Mutations in a minibinder against an RNA 2',3'-cyclic phosphodiesterase

The target is an RNA 2',3'-cyclic phosphodiesterase from Alphaproteobacteria, possibly a single domain of the protein. Its sequence is: MYRLFAALPVPPEISAPLRKLQKDLPGASWRPEENFHVTLCFYGELSDTQARDLDELLGEIEADAFDLRVEGMGWFGRREPSAVWARIGESDELRALASQCERAARRLGIPLEKHPFTPHITLAYLHGTPLDTVRDWTEAHQAHRSAPFRASLFHLYASIPRRSGGPSRYDPMADYPLRDLRAGFD

The site comprises a strand from Ala174 to Pro177, the loop that continues to Asp186, strand residue Leu153, helical residues Asp55 and Gly59, and loop residues Glu62 and Asp64. The binder has 90 residues and starts from this sequence: MRIVYIGISKTRIVVDFRARVDGRLVRFRIRLRRIGERDGEDEWEAVYRAGEFREVRIVRISREASEEEKRRILERIAEEQVEEYREAVR

Co-folded model of the target and the binder:
Amino acid sequence: MYRLFAALPVPPEISAPLRKLQKDLPGASWRPEENFHVTLCFYGELSDTQARDLDELLGEIEADAFDLRVEGMGWFGRREPSAVWARIGESDELRALASQCERAARRLGIPLEKHPFTPHITLAYLHGTPLDTVRDWTEAHQAHRSAPFRASLFHLYASIPRRSGGPSRYDPMADYPLRDLRAGFD
Amino acid sequence: MRIVYIGISKTRIVVDFRARVDGRLVRFRIRLRRIGERDGEDEWEAVYRAGEFREVRIVRISREASEEEKRRILERIAEEQVEEYREAVR
């Protein structure tokens, strides 16, 4: 049984500046740079049969590559902040790709939680961080912007807990190239 | 035959192309999924589609093949698919 999610990888030119911001927030459990990703869909714990069927459906997705960028910061958790993250700017293409990943889950009868679409890169989970402290941290970094980066493929990841209790390891199970017509052939 | 796109990753290869068959421009796509490895070669399940026509076969590609060598193999596979399609709709 695997806990699976579909996500876009974050290239080093985007992740390295974000790593430099991972400080000065009490209660933050900073995510390692290698775990940075933009989630498309979280599938949860799936059987081997469900995972195989999901892989087939994800492999049938036909979507063009597109650009994304980081635009500011945010957090989750109303009274008890739970995570702080870098915001991904508005993208119709990202929304469409995420919707296709969700459709694959629905075709297999995998229940999905309903959330506002809030694409992001998680920088930390928070433990006992006061709301005002999180708000101050996010405001201090609201001007952060990245150059555009290319989404040219996405992965299906398995989340593997570590015995040590540290951050989970994300193992890429499969890759799904997007159509990048800028590299085009005639 | 005209290649529109080739995408290569560790677990998937995609080939989109077009060819004329009996005066008609037909859109083809080939999707390869890595299913194993043996003796320095990756084994791929290749699904070929053109309209309602569909075929599946196993393709072996050396793990040491350069990207250019892989592209040549994929182009040959695409040419073979066009011929198989032509025979199938004859």

All structures and outcomes here come from computation, with no affinities measured. Each trial mutates the best design so far, called the parent. The first parent is the starting design, which the prediction cannot place on the target with confidence.

In trial 1, as long as I6L and R27M are included, the binder is predicted to underperform the parent. The pair reshapes a hydrophobic side chain in the first strand and removes a positive charge from the third. Neither design has a dependable pose, so the loss cannot be traced to a contact or to either mutation alone.

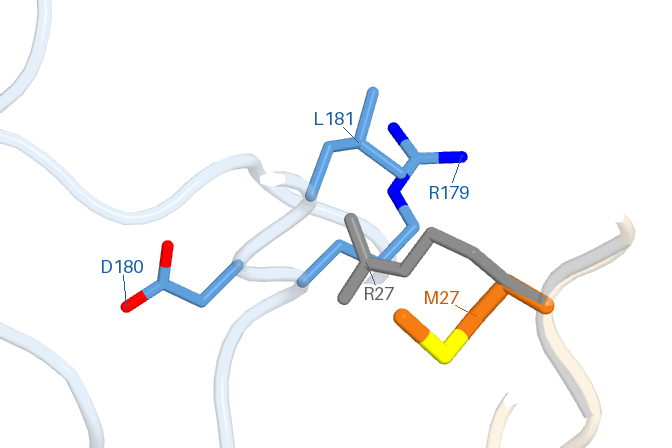
R27M near target Arg179, Asp180 and Leu181, with the old binder laid onto the new pose, the old side chain gray, the new one orange and target residues blue. Throughout, dashed lines are the polar contacts of just the one model drawn; the text goes by what most predictions agree on, which may be fewer bonds.

With V4L and R33T in trial 2, the computed affinity for the target falls. Leucine enlarges a loop side chain near the binder's N terminus, and threonine replaces a long, charged residue in the third strand. The placement remains uncertain and offers no explanation.

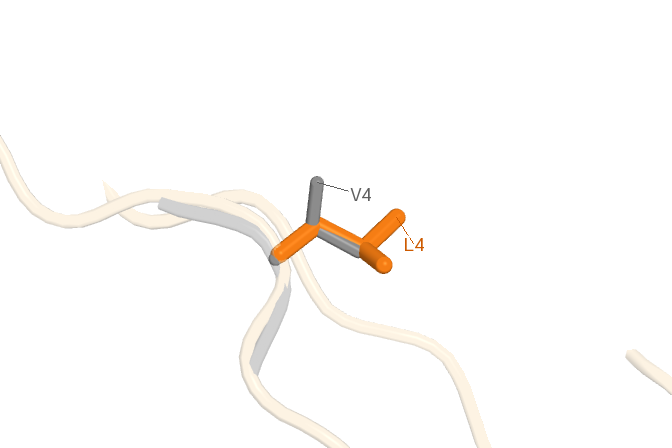
V4L, with the old binder laid onto the new pose and no target residue close enough to draw.

Consider K10F and T11I, the mutations of trial 3. Relative to the parent, predicted affinity is lowered. Two polar residues in the loop between the binder's first and second strands become hydrophobic, giving up side-chain hydrogen bonding, and no defined interface emerges.

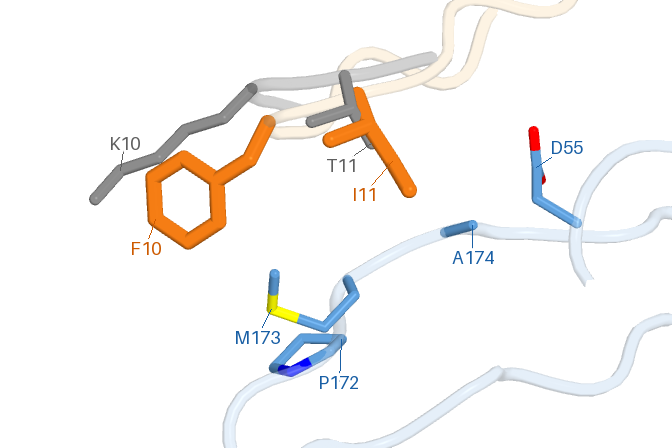
T11I and K10F near target Asp55, Pro172, Met173 and Ala174, with the old binder laid onto the new pose.

Trial 4 examines the R33D and R71W variant, and the result is a predicted loss of binding. The charge at position 33 in the third strand is reversed, and a bulky aromatic enters the binder's first helix. The lost positive charge might matter at an acidic site, but there are no reliable contacts to confirm this.

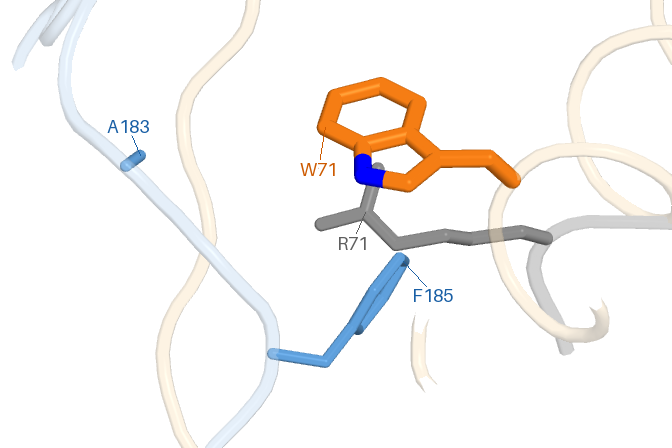
R71W near target Ala183 and Phe185.

R12Y, in trial 5, disfavors binding in the prediction. Tyrosine in the binder's second strand can still donate a hydrogen bond, but it cannot form a salt bridge as arginine can. Its partners, if any, are unresolved.

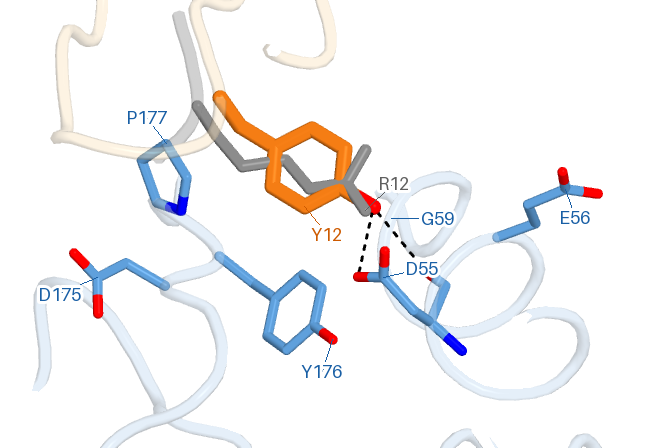
R12Y near target Asp55, Glu56, Gly59, Asp175, Tyr176 and Pro177.

Carrying D16T in trial 6, the binder is expected to fall short of the parent. Threonine generally suits a strand better than aspartate does, yet this neutral replacement in the second strand leaves the binder without a settled position.

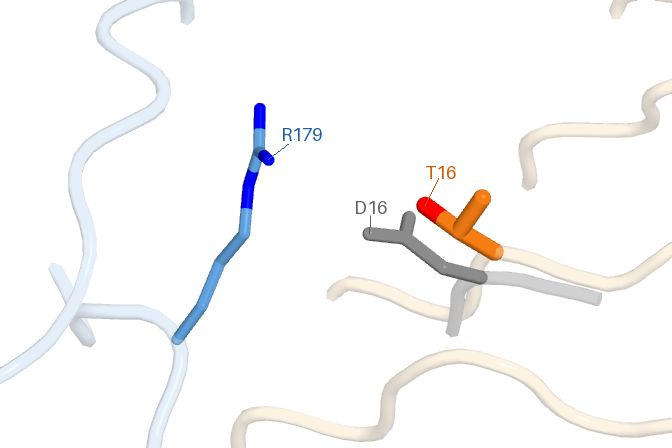
D16T near target Arg179.

With T11R in trial 7, modelled affinity drops. A long, positive side chain replaces a small hydroxyl-bearing one in the loop after the first strand. Although the site has several carboxylates, no trustworthy pairing appears.

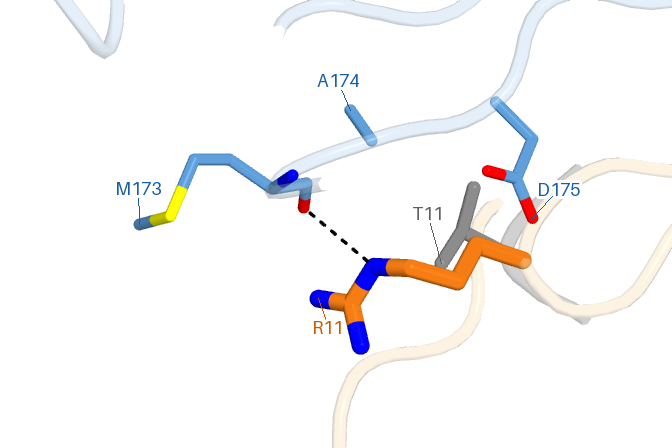
T11R near target Met173, Ala174 and Asp175.

Trial 8 introduces R49E, and predicted affinity is lower than the parent's. This charge reversal lies in the binder's fourth strand. With both poses uncertain, an effect on the interface cannot be distinguished from one on the fold.

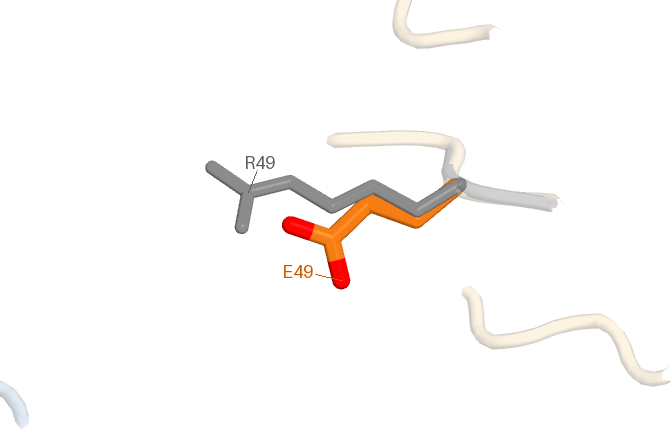
R49E, with the old binder laid onto the new pose and no target residue within drawing range.

For the D16P variant of trial 9, the result is a computed loss in binding. Proline lacks a backbone amide hydrogen and may disturb the second strand. Threonine also loses here, however, so removal of the aspartate could matter as well.

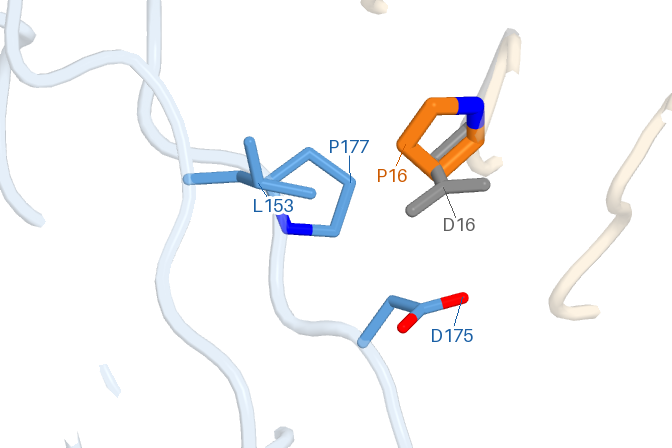
D16P near target Leu153, Asp175 and Pro177, with the old binder laid onto the new pose.

I6F and R12K together, in trial 10, are predicted to disfavor binding. The first strand gains an aromatic ring, while the second keeps its charge but loses a guanidinium group. No firm contacts are available to separate the two effects.

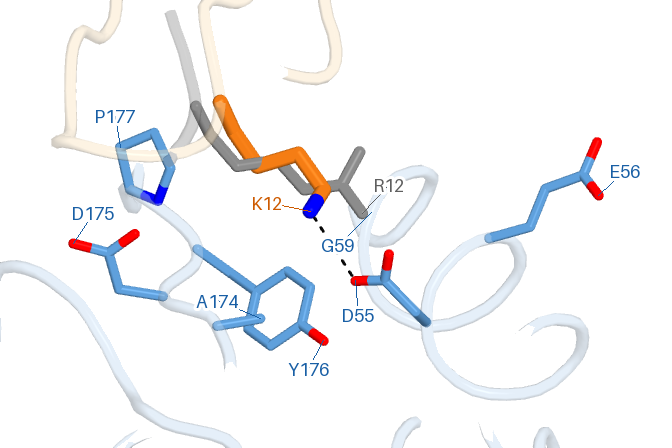
R12K near target Asp55, Glu56, Gly59, Ala174, Asp175, Tyr176 and Pro177.

When S9M and D16E are included in trial 11, the binder is expected to trail the parent. Both lengthen a side chain, in the first and second strands respectively, and glutamate preserves the negative charge. The pose is again unreliable and the cause unknown.

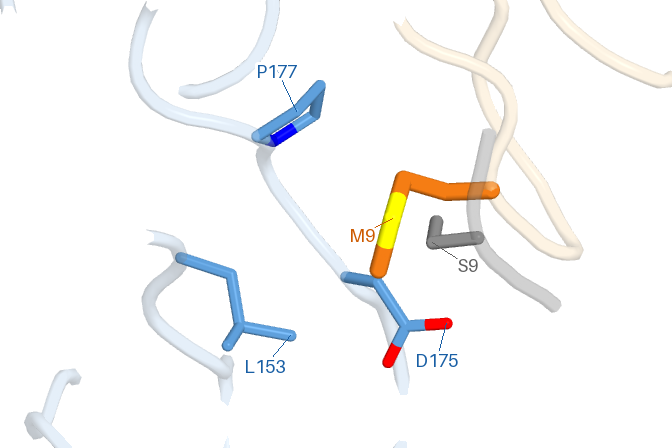
S9M near target Leu153, Asp175 and Pro177.

With R12F in trial 12, predicted affinity declines. Phenylalanine, like tyrosine, removes the charge from this second-strand position. All three replacements tried here occur in weaker designs, which suggests a preference for arginine, though no contacts support the inference and lysine is tested only in a pair. The starting design remains the parent.

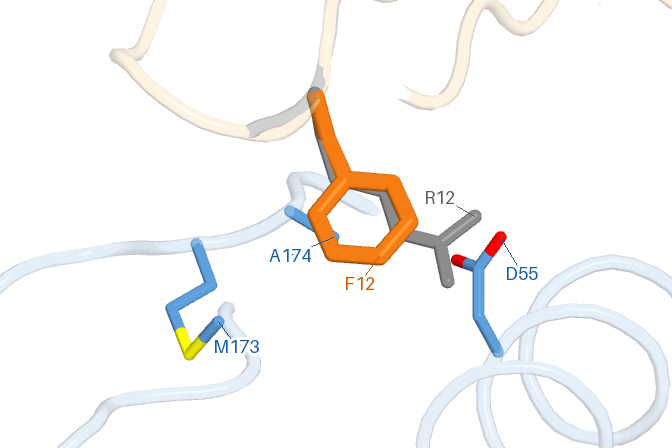
R12F near target Asp55, Met173 and Ala174, with the old binder laid onto the new pose.

Consider V4A and Y5R in trial 13. Predicted affinity is raised by a large margin, and the binder now takes up a well-defined position. Its Ala4, in the N-terminal loop, rests against target Phe185. Its Arg5, in the first strand, forms a salt bridge with target Asp64 and lies along target Arg179 and Leu181.

Arginine plausibly suits this spot because its long stem supplies packing while its charged tip reaches the aspartate, a pairing unavailable to tyrosine. The nearby like charge of target Arg179 appears to be tolerated. Alanine may let the loop approach Phe185 more closely than valine or leucine would. The trial does not divide the credit between the two mutations, and both are carried forward in the new parent.

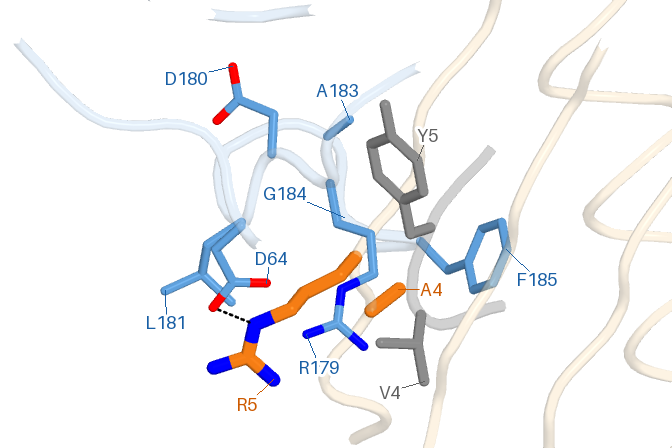
Y5R and V4A near target Asp64, Arg179, Asp180, Leu181, Ala183, Gly184 and Phe185.

Binding of the K10P variant is examined in trial 14, and the result is a predicted gain over the parent. In the binder's loop, Lys10 only grazes target Asp175, whereas Pro10 packs against it. Elsewhere, binder Ser9 gains contact with target Leu153, binder Arg12 hydrogen bonds to the backbone of target Asp175, and binder Arg33 forms a salt bridge with target Asp55. Arg12 leaves target Gly59, and binder Arg31 is no longer close to the like charge of target Arg179.

Proline restricts the backbone, so it may hold the turn in a shape that seats the neighboring residues better. That would explain why a lysine can be given up even beside an aspartate. K10P is kept.

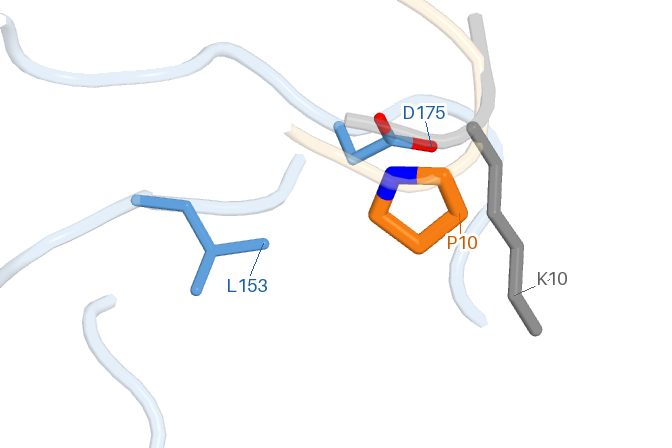
K10P near target Leu153 and Asp175.

G7E, in trial 15, strongly disfavors predicted binding. In the parent, Gly7 of the first strand makes only faint contact with target Pro177, Leu178 and Arg179. With glutamate, the binder can no longer be placed reliably. The likely reason is that the strand runs too close to the target to admit this side chain, although the added charge may contribute. The sparse contacts of a glycine need not mean there is room to fill.

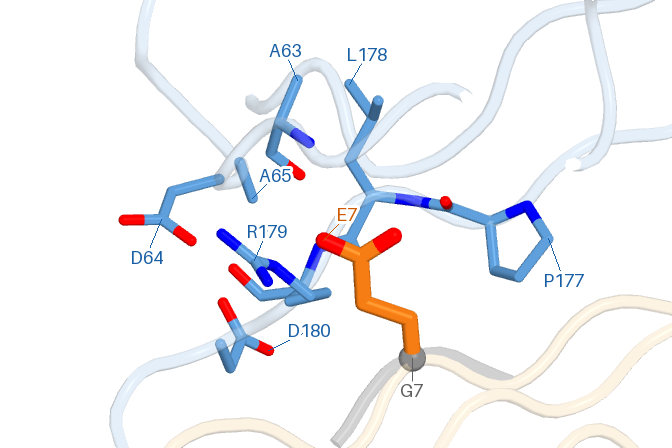
G7E near target Ala63, Asp64, Ala65, Pro177, Leu178, Arg179 and Asp180, with the variant laid onto the earlier design's pose.

With P10S included in trial 16, the binder is predicted to underperform the parent. Serine exchanges the proline's packing on target Asp175 for a hydrogen bond to the same residue. However, binder Ser9 stops packing against target Leu153 and Asp175, and binder Thr11 loses its backbone hydrogen bond to Asp175. Binder Arg12 returns to target Gly59 and binder Arg31 to the vicinity of target Arg179, as with lysine at position 10. This partial reversal supports the inference that proline organizes the loop, a role for which one new hydrogen bond does not compensate. Pro10 stays.

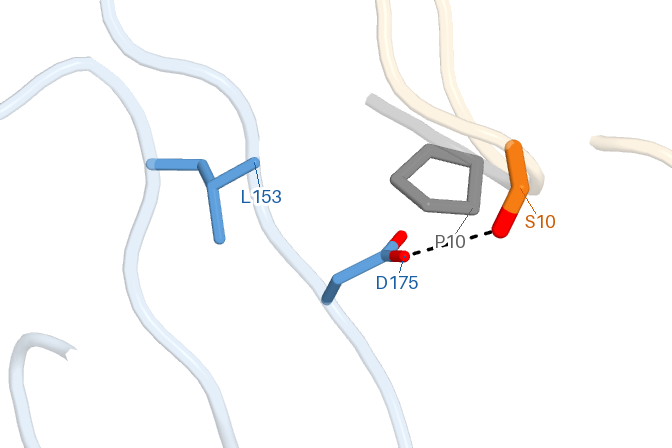
P10S near target Leu153 and Asp175.

With R5H in trial 17, computed affinity falls sharply. The parent's Arg5 bridges to target Asp64 and packs along target Arg179 and Leu181, but the histidine variant has no dependable pose. Histidine is shorter and mostly uncharged at neutral pH, so, like tyrosine, it probably cannot sustain the salt bridge. Because Ala4 is still present, the trial shows that alanine is insufficient to hold the modelled interface when Arg5 is replaced this way. The parent is unchanged.

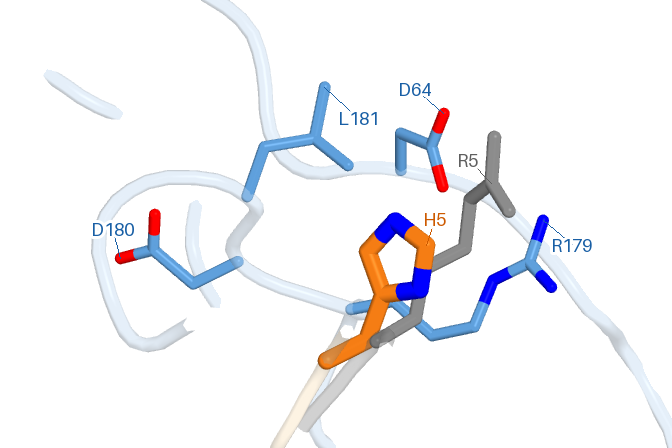
R5H near target Asp64, Arg179, Asp180 and Leu181.

Consider S9A in trial 18. Relative to the parent, predicted affinity is raised. Ser9, in the binder's first strand, packs against target Leu153, Asp175 and Pro177 and hydrogen bonds to Asp175. Ala9 keeps all of the packing and gives up the hydrogen bond. A methyl group may suit the leucine and proline better than a hydroxyl that must shed water on binding. Methionine, tried earlier alongside D16E in a binder with no settled pose, gives no evidence that a larger hydrophobic group would help. S9A is retained.

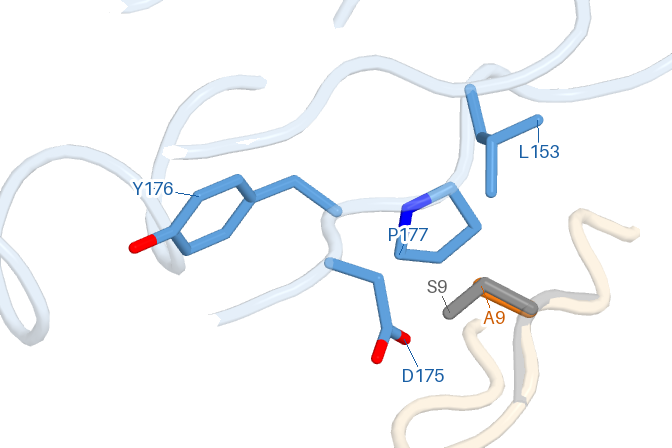
S9A near target Leu153, Asp175, Tyr176 and Pro177.

The best design overall carries V4A, Y5R, S9A and K10P. It has a confidently modelled interface and is predicted to bind far better than the starting design. Its sequence is: MRIARIGIAPTRIVVDFRARVDGRLVRFRIRLRRIGERDGEDEWEAVYRAGEFREVRIVRISREASEEEKRRILERIAEEQVEEYREAVR

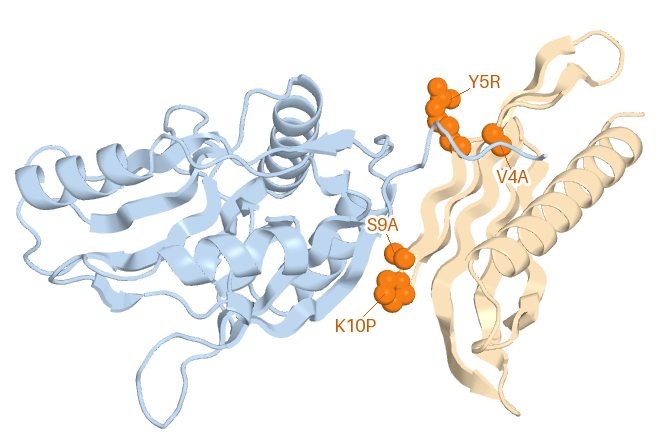
The whole final complex, with the target pale blue, the binder pale orange and the side chains that differ from the start as orange spheres.

The predictions favor a binder whose first strand lies close along the target's C-terminal segment. The clearest side-chain preferences are arginine at binder position 5, to reach target Asp64 and pack along Leu181, and the absence of a side chain at position 7. Between them, binder Ile6 makes a backbone-to-backbone hydrogen bond with target Asp180. Small, nonpolar alanine is favored at position 9, against target Leu153 and Pro177, and proline at position 10, beside target Asp175.

The other modelled contacts are less directly tested. Binder Thr11 and Arg12 hydrogen bond to target Asp175, and Arg12 also bridges to target Asp55 and packs on Tyr176 and Pro177. Binder Asp16 pairs with target Arg179, while binder Arg27, Arg29 and Arg31 pair with target Glu62. Target Phe185 is surrounded by binder Arg2, Ala4, Ile6, Phe17, Glu75 and Ala78, which argues for keeping nonpolar surface there.

The predictions argue against histidine at position 5, glutamate at position 7, and flexible lysine or serine at position 10. They also favor keeping Arg12 and Asp16, although replacements there are tested only before a pose is established. Around target Asp175, they favor a well-shaped loop and close packing over an extra serine hydrogen bond.